Researcher: The target is a bacterial DUF1653 domain-containing protein: MTREIQLYSVYRHFKGNYYYVEDCATDSESGETVVIYRPLYGERRLWVRPLSMFLSAVDRQKYPHAEQEYRFEQIDL

The starting antibody Fv, numbered sequentially along its heavy (H:) and light (L:) chains, is: VH: QVQLVQSGAEVKKPGASVKVSCKAFGYSLRWVLLHWVRQAPGQGLEWVGWIIFGNGVSNYAQKFQGRVTMTRDTSISTAYMELSRLRSDDTAVYYCARDASTFAAIAIWGQGTMVTVSS VL: DIQMTQSPSSVSASVGDRVTIACRASESIGNYLNWYQQRPGKAPQLLIYAASNLDSGVPSRFSGSGSGTDFTLTINSLQPEDFATYYCQQSYSKPMTFGGGTKLEIK

Modeller: All structures and binding effects here are computed, not measured.

Researcher: What does L:S93Y do?

Modeller: The modelled interface improves, and the replacement is kept. Serine at this CDR-L3 position only grazes target Ile75, whereas tyrosine rests against Ile75 and Leu77. Covering these hydrophobic side chains with a ring probably outweighs the contact that H:Trp31 loses with target Tyr20.

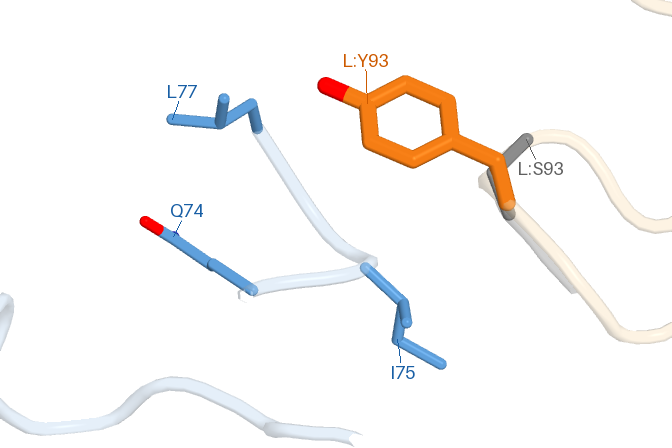
L:S93Y, with the old side chain in gray, the new in orange, and target Gln74, Ile75 and Leu77 in blue. Throughout, dashed lines are the polar contacts of just the one model drawn; a bond that most other predictions lack is treated as absent in the text.

Researcher: And adding H:T102V in CDR-H3?

Modeller: Predicted affinity decreases, so threonine stays. It lightly brushes target Leu40 and Tyr41, while valine brushes Asn17 instead. Neighbouring H:Phe103 loses its packing against target Tyr18 and Leu40 and its backbone hydrogen bond to Leu40. The loop seems to shift, and new contacts from H:Ser101 to target Tyr41 and H:Phe103 to target Gly16 apparently do not compensate.

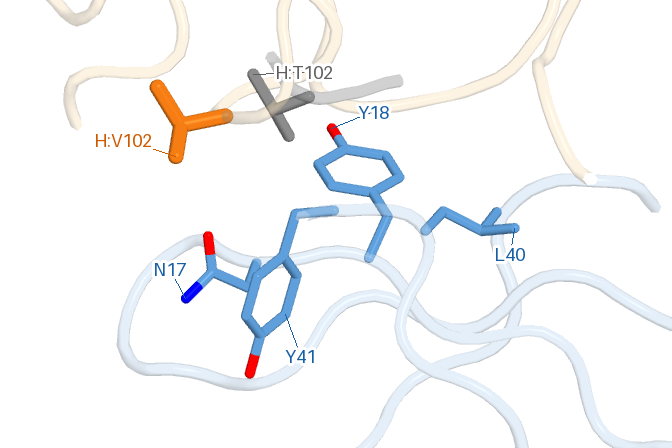
H:T102V beside target Asn17, Tyr18, Leu40 and Tyr41.

Researcher: What about H:A104P in the same loop?

Modeller: This candidate comes out far ahead in the prediction and becomes the best design so far. Alanine contacts target Tyr18, and proline reaches Asn17 as well. H:Leu33 and H:Trp50 now meet target Tyr18, giving up Leu40 and Asp76 respectively. H:Phe103 leaves target Tyr18, and H:Val57 gains target Tyr20. Proline restricts the backbone, which may hold the loop in a shape that suits these aromatic residues.

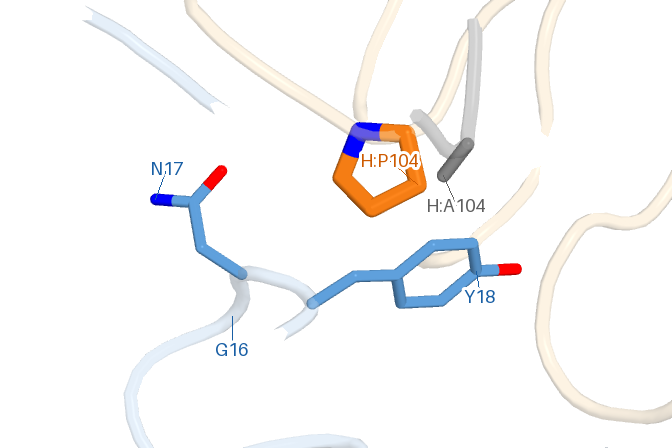
H:A104P with target Gly16, Asn17 and Tyr18.

Researcher: How does L:Y32F fare in CDR-L1?

Modeller: Computed binding goes down sharply. The tyrosine lies against target Arg12 and Gly16 and hydrogen-bonds to the backbone of His13 and Gly16. The phenylalanine variant cannot be placed reliably, so its contacts are unknown. Since only the hydroxyl is removed, those hydrogen bonds are probably an important anchor.

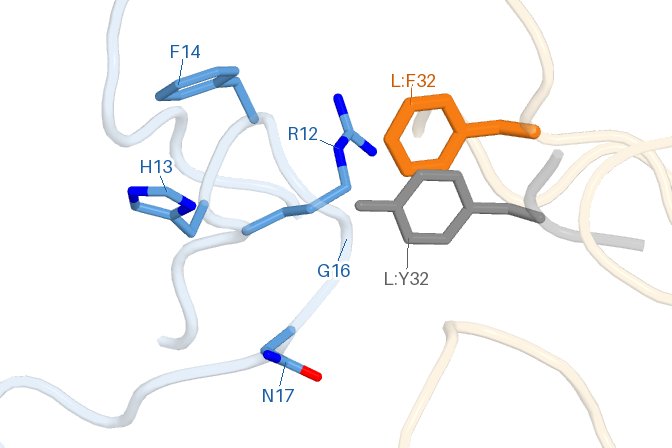
L:Y32F alongside the target stretch from Arg12 to Asn17.

Researcher: What happens with H:R98Y in CDR-H3?

Modeller: The modelled interface deteriorates greatly. H:Arg98 sits near target Arg44, a pairing of like charges that looks unfavorable. Yet tyrosine makes no lasting target contact, and the salt bridge from H:Asp99 to target Arg44 disappears, although H:Leu33 regains target Leu40. The binder's arginine may help position its acidic neighbour, and it is retained.

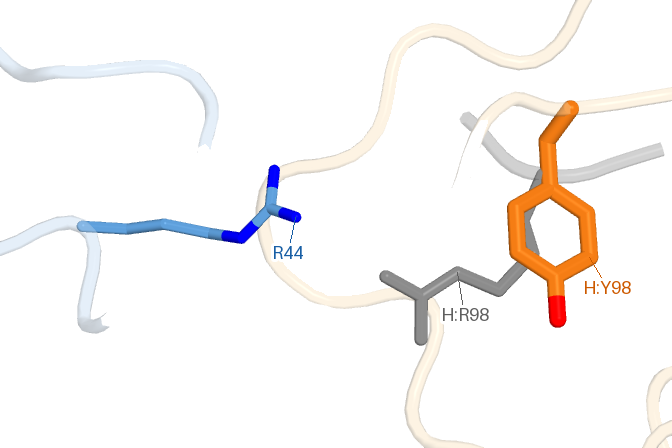
H:R98Y and target Arg44.

Researcher: And L:S91D in CDR-L3?

Modeller: Predicted binding is strongly reduced. Aspartate preserves serine's backbone hydrogen bond to target Tyr18, but other contacts go: H:Val57 with target Tyr20, H:Pro104 with target Asn17, and the hydrogen bond from L:Tyr32 to target His13. A charge that is costly to bury may be disturbing the surrounding fit.

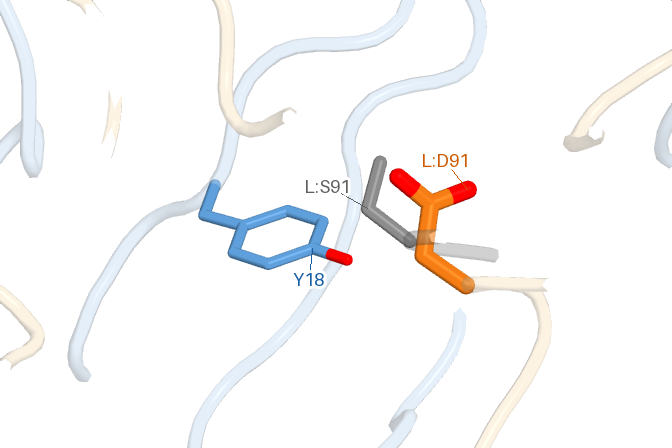
L:S91D next to target Tyr18.

Researcher: What does H:N55L do in CDR-H2?

Modeller: It falls far behind in the prediction. Asparagine both touches target Tyr20 and hydrogen-bonds to it. Leucine is similar in size, but its side chain cannot form that bond. This is a plausible cause, though there is no dependable structure of the variant to confirm it.

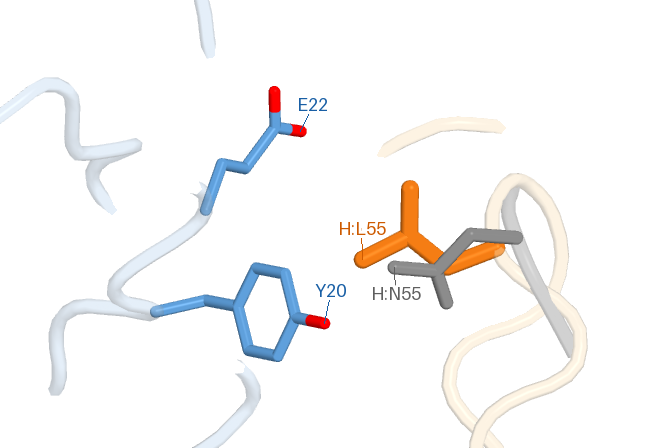
H:N55L laid onto the earlier design's pose, with target Tyr20 and Glu22.

Researcher: How about H:P104L?

Modeller: Predicted affinity decreases steeply, so proline stays. Leucine keeps the contact with target Tyr18 but not Asn17. H:Leu33 and H:Trp50 come away from target Tyr18, and H:Val57 from target Tyr20. New contacts from H:Trp31 to target Tyr20 and Glu22, and from L:Tyr32 to target Tyr18, do not rescue it. With both alanine and leucine behind proline, loop shape seems to matter more than hydrophobic bulk.

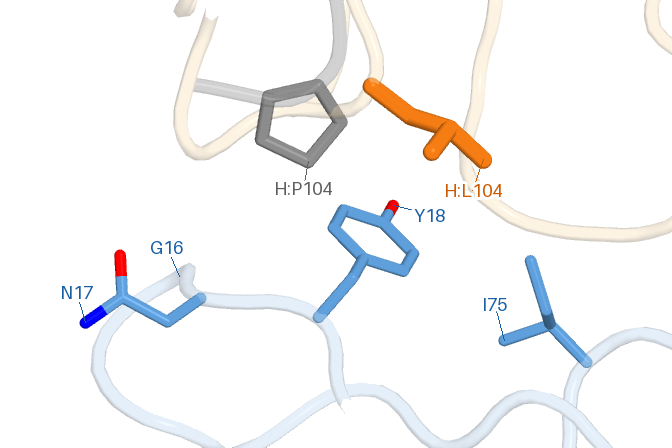
H:P104L with target Gly16, Asn17, Tyr18 and Ile75.

Researcher: What comes of L:Y93V?

Modeller: Computed binding goes down a long way. Tyrosine sits against target Ile75, while valine only skims Ile75 and Arg12. Being hydrophobic is apparently not enough here, and the short, branched side chain probably lacks the reach.

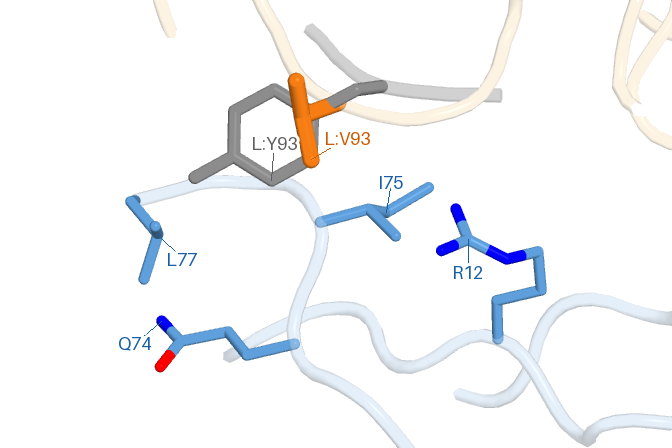
L:Y93V near target Arg12, Gln74, Ile75 and Leu77.

Researcher: And H:V57F in CDR-H2?

Modeller: This candidate comes out far behind in the prediction. Valine nestles against target Tyr20, and with phenylalanine no trustworthy binding arrangement emerges. The larger ring may crowd a spot where H:Ile52 and H:Asn55 also meet that tyrosine.

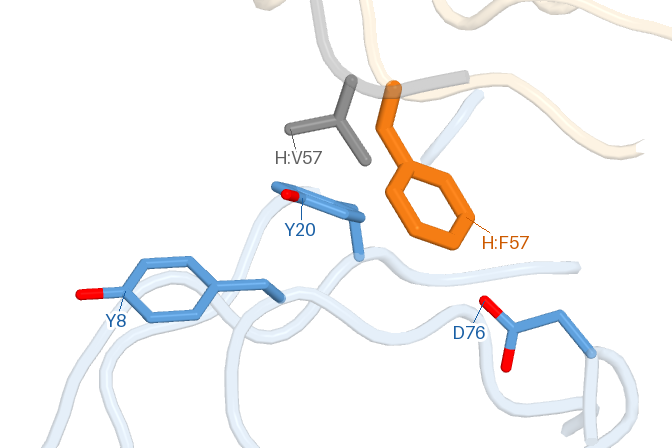
H:V57F with target Tyr8, Tyr20 and Asp76.

Researcher: What about H:N59E, further along that loop?

Modeller: Predicted binding is greatly reduced. The neutral asparagine lies against target Asp76, so glutamate could bring a negative charge close to another. Repulsion is a reasonable inference, although the variant's placement is too uncertain to show it.

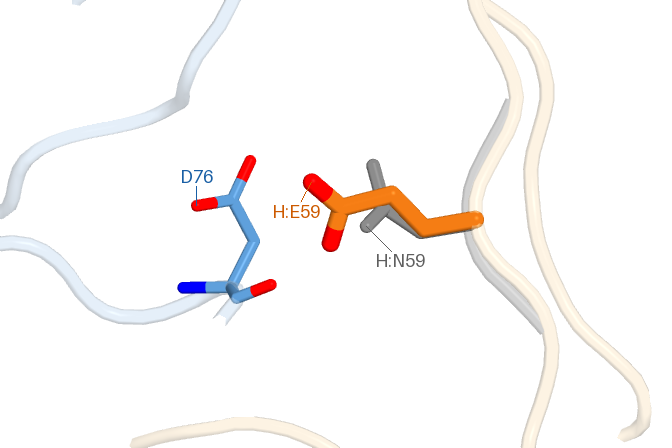
H:N59E superimposed on the earlier design's pose, beside target Asp76.

Researcher: How does H:D99N compare?

Modeller: There is a large decrease in predicted affinity. This CDR-H3 aspartate forms the salt bridge with target Arg44, and asparagine offers nearly the same shape without the charge. Its contacts cannot be assigned reliably, but the result suggests that the charge matters, consistent with the bridge's loss in H:R98Y.

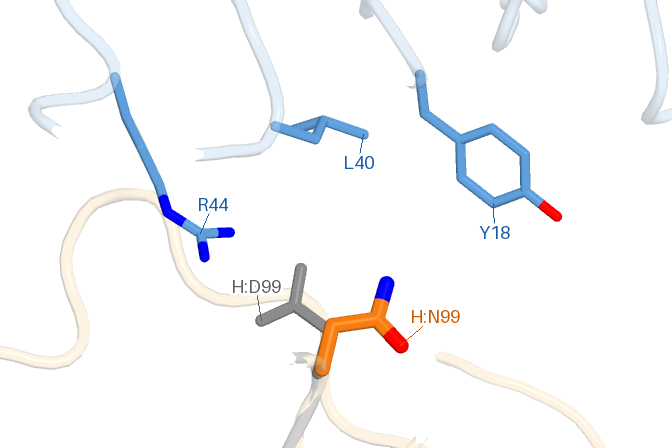
H:D99N overlaid on the earlier design's pose, with target Tyr18, Leu40 and Arg44.

Researcher: What does L:K94V do in CDR-L3?

Modeller: Computed binding goes up, making this the best design so far. Valine keeps lysine's backbone hydrogen bond with target Ile75 and its contact with Asp76, and adds packing against Ile75. A hydrogen bond to the backbone of target Asp76 is lost, as is the contact between H:Trp50 and target Ile75. Valine favors an extended backbone, so it may suit pairing with this target strand while covering the isoleucine.

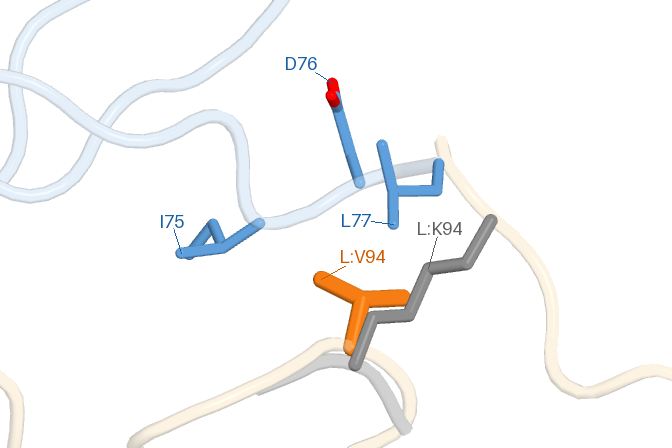
L:K94V alongside target Ile75, Asp76 and Leu77.

Researcher: And L:Y93T next to it?

Modeller: The modelled interface deteriorates substantially. Tyrosine's packing against target Ile75 gives way to glancing contacts with Ile75 and Arg12. Serine, valine and threonine all trail tyrosine at this position, which points to a need for size and reach, whatever the polarity of the smaller residue.

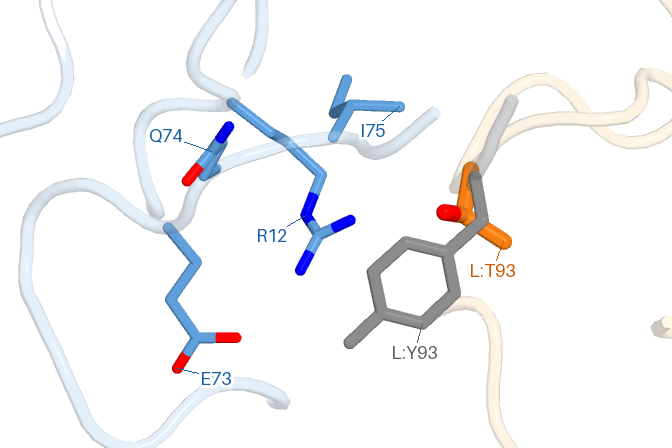
L:Y93T with target Arg12, Glu73, Gln74 and Ile75.

Researcher: What happens with L:Y92E in the same loop?

Modeller: Predicted binding is much reduced, so tyrosine remains. Glutamate keeps the backbone hydrogen bond and packing with target Arg12, and exchanges a further hydrogen bond for a salt bridge. These contacts do not explain the drop. Perhaps the charge pair fails to repay the cost of stripping water from glutamate and losing the ring.

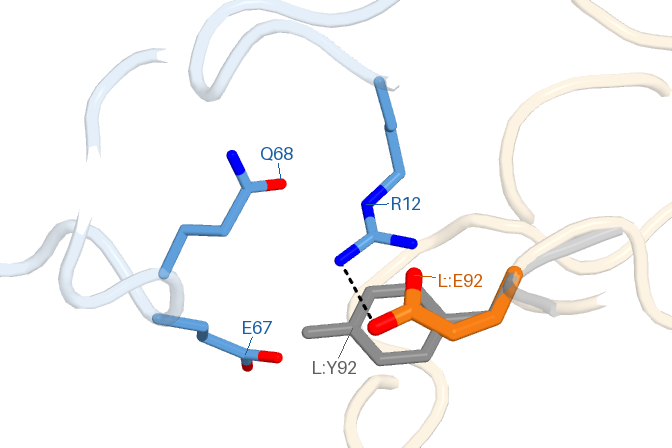
L:Y92E near target Arg12, Glu67 and Gln68.

Researcher: Which candidate is best overall?

Modeller: The one carrying L:S93Y + H:A104P + L:K94V, which comes out far ahead of the start in the prediction and has a confidently modelled interface: VH: QVQLVQSGAEVKKPGASVKVSCKAFGYSLRWVLLHWVRQAPGQGLEWVGWIIFGNGVSNYAQKFQGRVTMTRDTSISTAYMELSRLRSDDTAVYYCARDASTFPAIAIWGQGTMVTVSS VL: DIQMTQSPSSVSASVGDRVTIACRASESIGNYLNWYQQRPGKAPQLLIYAASNLDSGVPSRFSGSGSGTDFTLTINSLQPEDFATYYCQQSYYVPMTFGGGTKLEIK

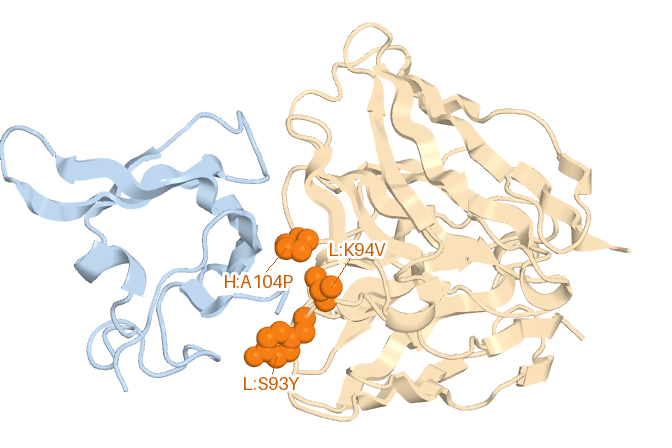
The final complex, with the target pale blue, the binder pale orange, and side chains that differ from the start as orange spheres.

Researcher: What does this target want from a binder?

Modeller: The predictions favor close packing around target Tyr18 and Tyr20. Tyr18 takes the rigid H:Pro104 together with hydrophobic H:Leu33 and H:Trp50, while Tyr20 takes H:Ile52, compact H:Val57 and hydrogen-bonding H:Asn55. At target Ile75, they favor a large ring, as in L:Tyr93, beside the branched, nonpolar L:Val94.

The preferred polar anchors are L:Tyr32, with its hydroxyl, at the backbone of target His13 and Gly16, L:Tyr92 at target Arg12, and negatively charged H:Asp99 at target Arg44, which H:Trp31 also contacts. H:Arg98 and H:Thr102 are worth keeping, probably because they support the loop.

The predictions argue against acidic replacements at H:59, L:91 and L:92, small side chains at L:93, and added bulk such as phenylalanine at H:57 or leucine at H:104.